Researcher: The target is the phosphopantetheine attachment site from Micromonospora echinofusca.
Target sequence: MDDEEVLNALLTTARSVFDIGSLTPEDDLFALGATSVDAVRLVSALEADHGLILDMEVVFESGNFAEMAGKIVPAA
Starting binder, a nanobody, with both chains numbered sequentially as shown: QVQLQESGGGLVQAGGSLRLSCAASEHISDDGILGWFRQAPGKEREFVAAILGLVDSTYYADSVKGRFTISRDNAKRTQYLQMSSLKPEDTAVYYCAASLNFARLRRPEDYDYWGQGTQVTVSS

Co-folded model of the target and the binder:
Amino acid sequence: MDDEEVLNALLTTARSVFDIGSLTPEDDLFALGATSVDAVRLVSALEADHGLILDMEVVFESGNFAEMAGKIVPAA
Amino acid sequence: QVQLQESGGGLVQAGGSLRLSCAASEHISDDGILGWFRQAPGKEREFVAAILGLVDSTYYADSVKGRFTISRDNAKRTQYLQMSSLKPEDTAVYYCAASLNFARLRRPEDYDYWGQGTQVTVSS
Repeated sequence: MDDEEVLNALLTTARSVFDIGSLTPEDDLFALGATSVDAVRLVSALEADHGLILDMEVVFESGNFAEMAGKIVPAA
Repeated sequence: QVQLQESGGGLVQAGGSLRLSCAASEHISDDGILGWFRQAPGKEREFVAAILGLVDSTYYADSVKGRFTISRDNAKRTQYLQMSSLKPEDTAVYYCAASLNFARLRRPEDYDYWGQGTQVTVSS
């Protein structure tokens, strides 16, 4: 997958997990008022639905979705 | 309103150990984020350690990794910072912190609740 496809997969997954219709690459989990449970759900759903791996540590250190997407890798 | 109170600070010789405690006035969610920060004179408050309650994972600043251990006892509403192999550069006021929501672990501004701090002084 190219970088745009990865970012789109992440945003699609996030919209579903957080039940939010509109998200941009510049949005972040803190500003969204997300919970730690929502962050874990995002990681799990991204792998389950798209076969993409996002480390939990990256989620809890990243600023926004664009930054997170840059650290996603395909599952083996 | 949650109130946090640190205890266990004091004067210790380099190479020594201290255990800090942080008690909460009421239950903080088992899935919350618990953290420790410190501030030396003339410096900004810096991240020391955190627990992600949901997955019970721990994270540490590079400067303390291998020497400090964060833990918690939910039944006592208390978190702990075990400090070993202390160095003079560990001298600071140590603050416990907690968030019920998502927080970027190393960002003090993301945490909802703070203690008043406890002084740790490490003599050379």
Every structure and every shift in binding discussed here is computed by a model; none has been measured.

Researcher: The first variant joins D31N in CDR1 with V55L in CDR2. Asp31 lightly brushes the target's Ser36 and Val37, and Val55 just reaches its Val40. Do these mutations weaken or strengthen the binder's predicted grip?

Modeller: They weaken it, by prediction, so the starting design remains the best design so far. The model cannot place the variant reliably, so its new contacts are unknown. The old contacts were slight and don't explain the loss, which can't be assigned to either mutation.

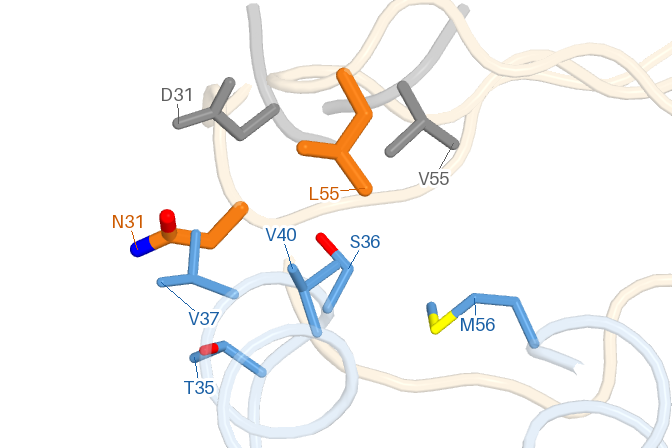
D31N and V55L, with old side chains gray, new ones orange, and the target's Thr35, Ser36, Val37, Val40 and Met56 blue. Here and below, any dashes link polar atoms that lie close in one sampled model; the discussion ignores those that don't recur across predictions.

Researcher: Next, V55L comes with L52F, also in CDR2. Leu52 rests against the target's Phe60, while Val55 only grazes Val40. What is the expected binding outcome?

Modeller: Probably much diminished binding, so this variant is dropped. No dependable pose comes with it. Both new side chains are larger and still greasy, as the old ones were, so the contacts offer no clear reason.

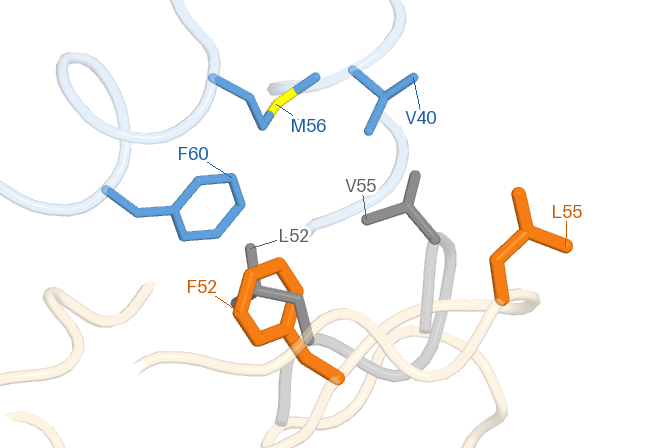
L52F and V55L, laid onto the earlier design's pose, near the target's Val40, Met56 and Phe60.

Researcher: Now S29D and D31N, both in CDR1. Ser29 has no lasting contact with the target; Asp31 lightly meets Ser36 and Val37. Does the pair help or hurt?

Modeller: It hurts, according to the model, and the best design so far is unchanged. The variant's placement is too uncertain to read contacts from. With so little touching beforehand, the cause stays open.

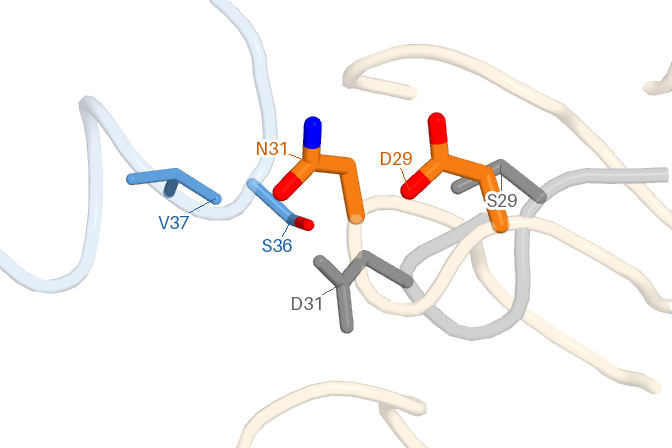
S29D and D31N, near the target's Ser36 and Val37.

Researcher: Consider L52T in CDR2 with L105K in CDR3. Both leucines press on the target's Phe60, and Leu105 also shares a backbone-to-backbone hydrogen bond with it. Does this impair the predicted binding?

Modeller: Yes, binding is predicted to be impaired, and neither mutation is kept. The interface can't be modelled with confidence. A likely reason is that threonine and charged lysine are both more polar than leucine, which suits a greasy phenylalanine poorly. Their shares can't be separated.

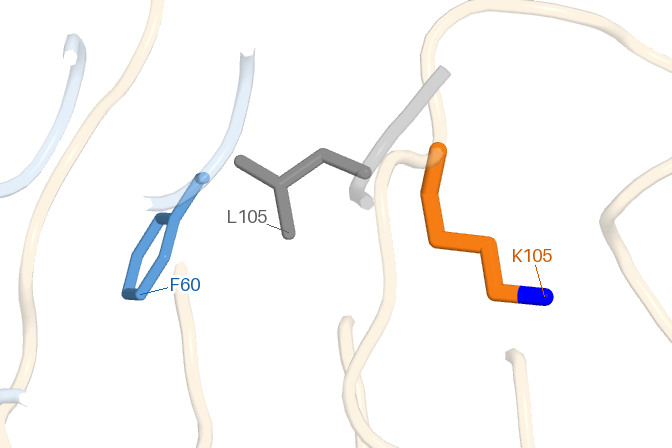
L105K, near the target's Phe60.

Researcher: What about F102L and A103F, neighbours in CDR3? Phe102 lies among the target's Leu29, Phe30, Ala34, Thr35, Ala39, Val59 and Phe60, and its backbone hydrogen-bonds with that of Ala34. Ala103 only skims Phe60. How do they change binding?

Modeller: In the prediction they erode it, so the starting design still leads. No pose is firm enough to show new contacts. Perhaps leucine, smaller and without an aromatic ring, fills this greasy site less well, but the added bulk at 103 could matter just as much.

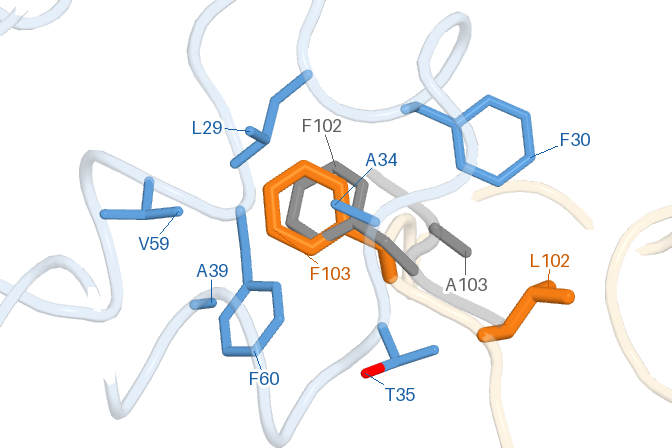
F102L and A103F, near the target's Leu29, Phe30, Ala34, Thr35, Ala39, Val59 and Phe60.

Researcher: Then G53L in CDR2 and N101R in CDR3. Gly53 has no stable target contact, and Asn101 lightly meets Ala34, Thr35 and Ser36. Is the binder's grip expected to weaken or strengthen?

Modeller: It is expected to weaken, and the variant is set aside. The model is unsure how it would sit. Arginine's bulk and charge may fit badly beside those small target residues, though G53L changes at the same time.

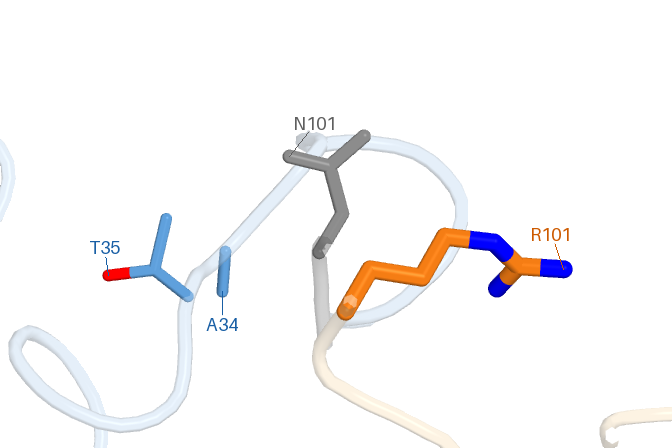
N101R, near the target's Ala34 and Thr35.

Researcher: L52F returns, this time with N101A in CDR3. Leu52 still rests on Phe60, and Asn101 still lightly meets Ala34, Thr35 and Ser36. What is the expected outcome?

Modeller: Probably improved binding, so both mutations carry forward. Phe52 is modelled against Ser36, Val40, Met56 and Phe60, while Ala101 has no lasting contact. Nearby, Tyr59 adds Phe60, Phe102 adds Ser36, and the backbone of Asp31 hydrogen-bonds to Ser36. Phe102 gives up Val59, Ala34 and its backbone bond there. The larger aromatic ring plausibly helps by covering more greasy surface, but N101A isn't tested apart from it.

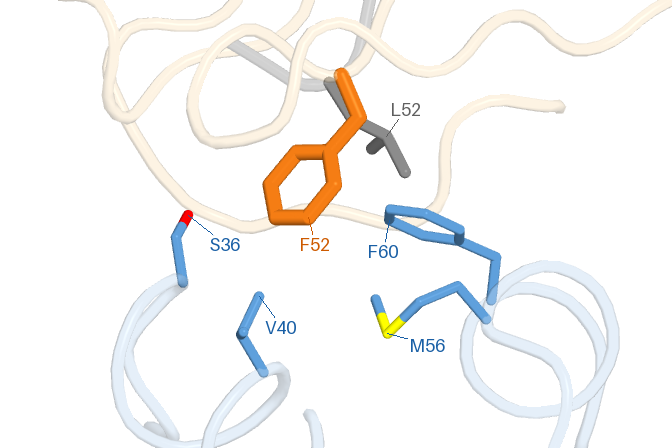
L52F, near the target's Ser36, Val40, Met56 and Phe60.

Researcher: On that design, I33L in CDR1 is paired with Y59L in CDR2. Ile33 touches Phe60, and Tyr59 lies against Glu57 and Phe60. Does this help or hurt?

Modeller: It hurts badly, by prediction, and the best design so far keeps Ile33 and Tyr59. The new arrangement isn't resolved reliably. Leucine lacks tyrosine's ring and hydroxyl, which may be missed beside Glu57 and Phe60, but the pair leaves the blame shared.

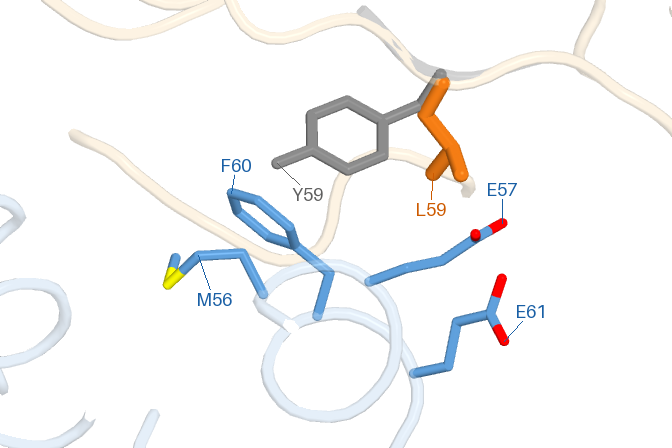
Y59L, laid onto the earlier design's pose, near the target's Met56, Glu57, Phe60 and Glu61.

Researcher: S29D and G53L now come together, in CDR1 and CDR2. Neither Ser29 nor Gly53 has a steady contact with the target. Do they impair binding?

Modeller: No, the model predicts much better binding, and both are carried forward. Yet neither Asp29 nor Leu53 makes a steady target contact, and Val55 even loses its packing on Val40. The contacts don't explain the gain.

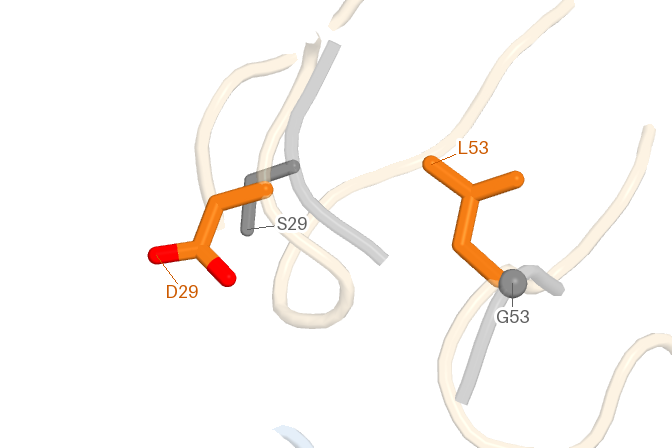
S29D and G53L, with no target residue close enough to be drawn.

Researcher: What happens with F52L in CDR2 and L105K in CDR3? Phe52 covers Ser36, Val40, Met56 and Phe60; Leu105 presses on Phe60.

Modeller: Predicted binding is strongly eroded, so Phe52 and Leu105 stay. No trustworthy pose is available. Losing an aromatic ring and placing a charge against Phe60 could both cost greasy contact, in proportions that can't be known here.

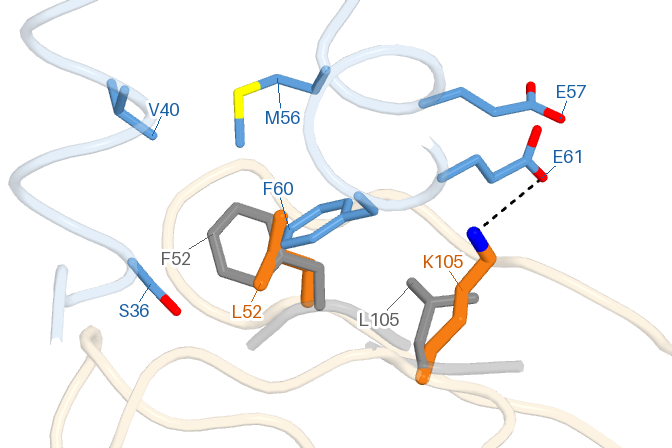
F52L and L105K, near the target's Ser36, Val40, Met56, Glu57, Phe60 and Glu61.

Researcher: Next are F52S and Y59L, both in CDR2. Phe52 has the same four partners, and Tyr59 lies on Glu57 and Phe60. Is the grip weaker or stronger?

Modeller: Much weaker, by prediction, and the best design so far stands. The variant's contacts can't be read with confidence. Both positions lose an aromatic ring, and serine is also small and polar, a likely poor match for Val40, Met56 and Phe60.

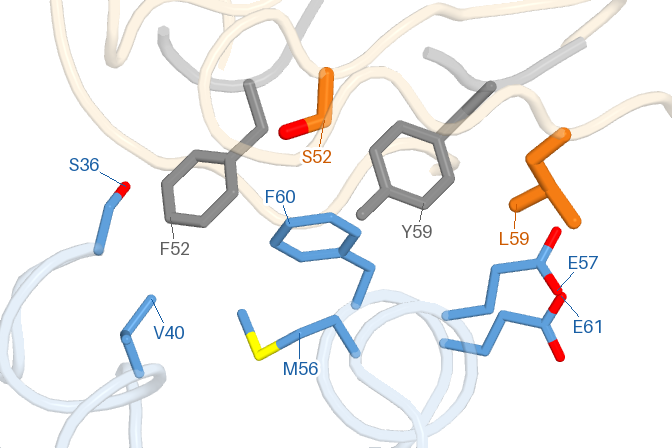
F52S and Y59L, near the target's Ser36, Val40, Met56, Glu57, Phe60 and Glu61.

Researcher: Y59Q changes one residue alone. Tyr59, in CDR2, still lies against Glu57 and Phe60. What is the expected binding outcome?

Modeller: Probably far poorer binding, so Tyr59 remains. The pose is uncertain, but here the predicted loss belongs to this position alone. Glutamine is polar and has no ring to set against Phe60, which is a likely reason.

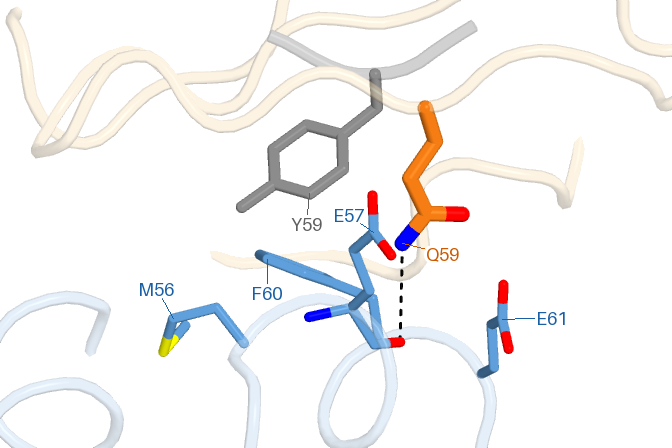
Y59Q, near the target's Met56, Glu57, Phe60 and Glu61.

Researcher: Take D31N in CDR1 with F52D in CDR2. Asp31 hydrogen-bonds to Ser36 through its own backbone, and its side chain bonds to Ser36 as well, including Ser36's backbone. Phe52 covers Ser36, Val40, Met56 and Phe60. Help or hurt?

Modeller: The pair hurts greatly in the prediction, and neither mutation is adopted. The model settles on no clear pose. Putting a charged aspartate where a ring met greasy residues is a plausible cause, although D31N's part is not isolated.

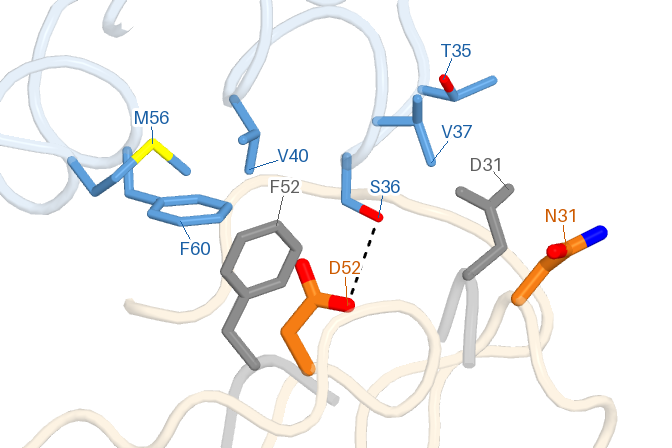
D31N and F52D, near the target's Thr35, Ser36, Val37, Val40, Met56 and Phe60.

Researcher: V55L is now tried alone. Val55, in CDR2, only grazes Val40. Does the mutation impair binding?

Modeller: No, it is predicted to improve binding, and Leu55 joins the best design so far. Leu55 now packs on Val40, and Phe102 gains Met56. The longer greasy side chain probably reaches Val40 better. Its earlier pairings, which lost, were tried without Phe52 already in place alongside the other accepted changes.

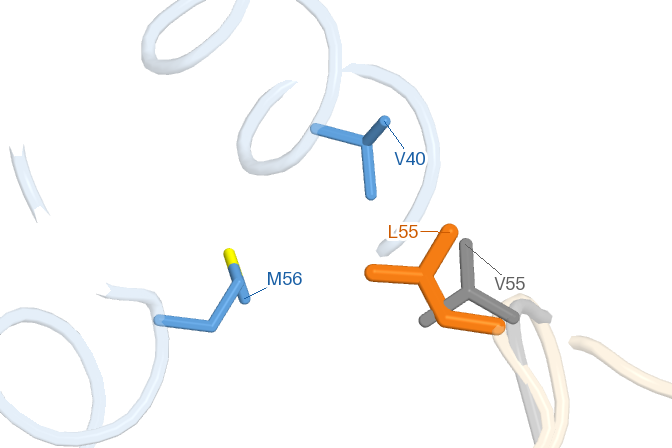
V55L, near the target's Val40 and Met56.

Researcher: And A103P, in CDR3? Ala103 lightly touches Phe30 and Phe60. How does this change binding?

Modeller: It sharply erodes predicted binding, so Ala103 stays. Pro103 keeps the same light touches, and Ile33 even packs on Phe60, so the contacts don't account for the loss. Proline's rigidity might disturb the loop, but that is only a guess.

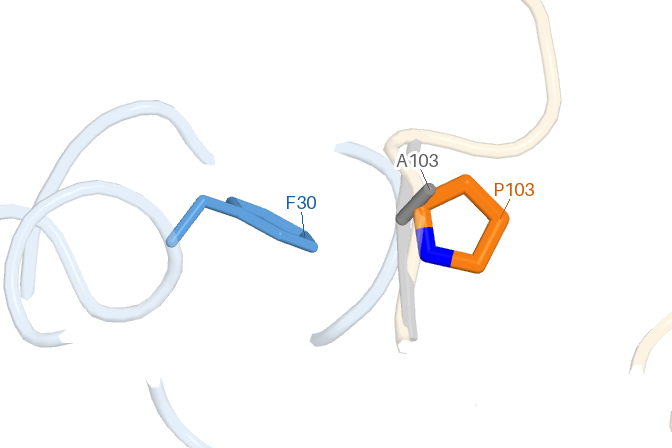
A103P, near the target's Phe30.

Researcher: L54A in CDR2 comes with L105W in CDR3. Leu54 packs on Ser36, Val37 and Val40, and Leu105 on Phe60. Is the grip weakened or strengthened?

Modeller: Weakened severely, the model suggests, and both leucines are retained. No reliable new contacts emerge. Alanine is probably too small to cover what Leu54 did, and tryptophan may be too bulky for position 105; the pair can't tell us which matters more.

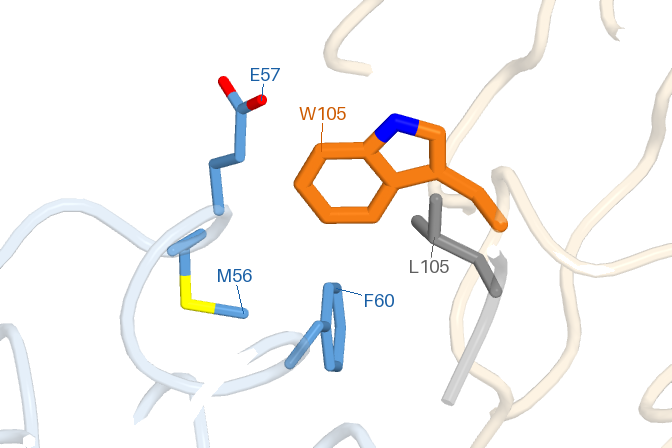
L105W, near the target's Met56, Glu57 and Phe60.

Researcher: What is expected of Y59N in CDR2 with F102G in CDR3? Tyr59 meets Glu57 and Phe60. Phe102 meets Leu29, Phe30, Ala34, Thr35, Ser36, Ala39, Met56 and Phe60.

Modeller: Probably far weaker binding, and the best design so far is untouched. The variant has no dependable pose. Two aromatic rings go at once, and glycine has no side chain to fill the greasy site, so a loss of contact is the likely reason.

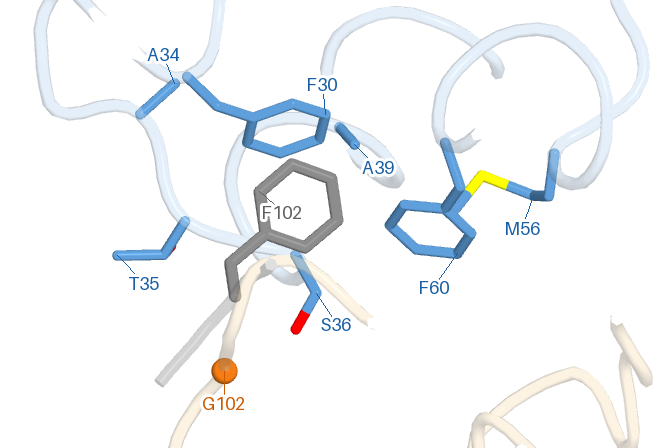
F102G, near the target's Phe30, Ala34, Thr35, Ser36, Ala39, Met56 and Phe60.

Researcher: D31N appears again, with D110E in CDR3. Asp31's backbone hydrogen-bonds to Ser36, and Asp110 has no steady target contact. Does this help or hurt?

Modeller: It helps, by prediction, and both mutations are accepted. Asn31 keeps the backbone bond to Ser36, and Glu110 still has no steady contact. Elsewhere, the side chain of Arg104 gains a hydrogen bond to Ser62's backbone. That may contribute, but neither mutation can be credited alone.

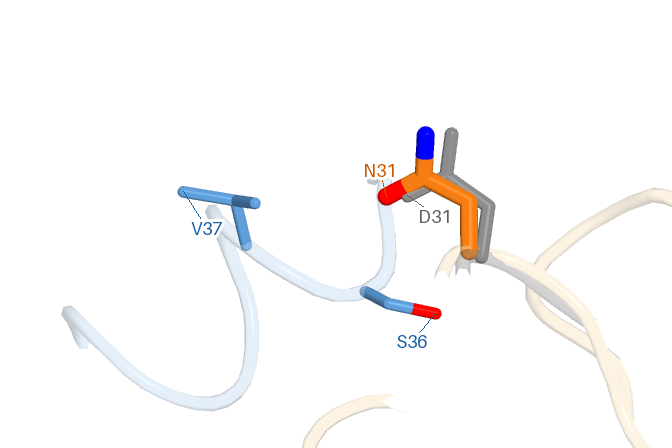
D31N, near the target's Ser36 and Val37.

Researcher: Which design finishes best?

Modeller: This last one, which carries S29D, D31N, L52F, G53L, V55L, N101A and D110E. It is predicted to bind far better than the start, with a confidently modelled interface.
Final binder: QVQLQESGGGLVQAGGSLRLSCAASEHIDDNGILGWFRQAPGKEREFVAAIFLLLDSTYYADSVKGRFTISRDNAKRTQYLQMSSLKPEDTAVYYCAASLAFARLRRPEEYDYWGQGTQVTVSS

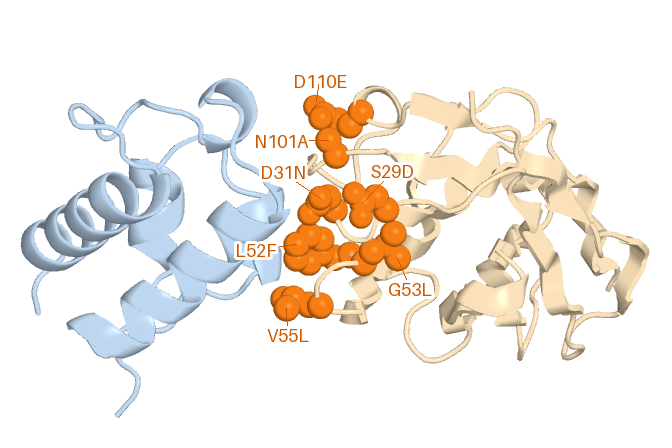
The whole final complex, target pale blue and binder pale orange, with side chains that differ from the start as orange spheres.

Researcher: So what does this target want from a binder?

Modeller: The predictions favor a greasy, partly aromatic surface against Phe30, Val40, Met56 and Phe60. Tyr59 has the clearest support: glutamine alone cost much, and the leucine and asparagine variants also lost. At 52, phenylalanine looks best within the later designs, where leucine, serine and aspartate all lost, though always in pairs. Phe102 fills the broadest site; leucine and glycine there lost, again alongside other changes.

Leucine suits 55 once the surroundings are right, and leucine at 54 and 105 is worth keeping, though neither was tested alone. Arg104 and Arg106 are modelled in salt bridges, the first with Asp28, the second with Glu57 and Glu61. Positive charge seems apt there, but no variant tests it.

Researcher: And what should be avoided?

Modeller: Avoid polar or charged side chains at 52 and 59, lysine or tryptophan at 105, and proline at 103. Position 31 needs more care: asparagine lost in three pairings and won in one, so its value may depend on its surroundings. S29D and G53L, too, each lost in one pairing and then won together, without touching the target. A mutation that fails in one design may therefore merit another try in a better one.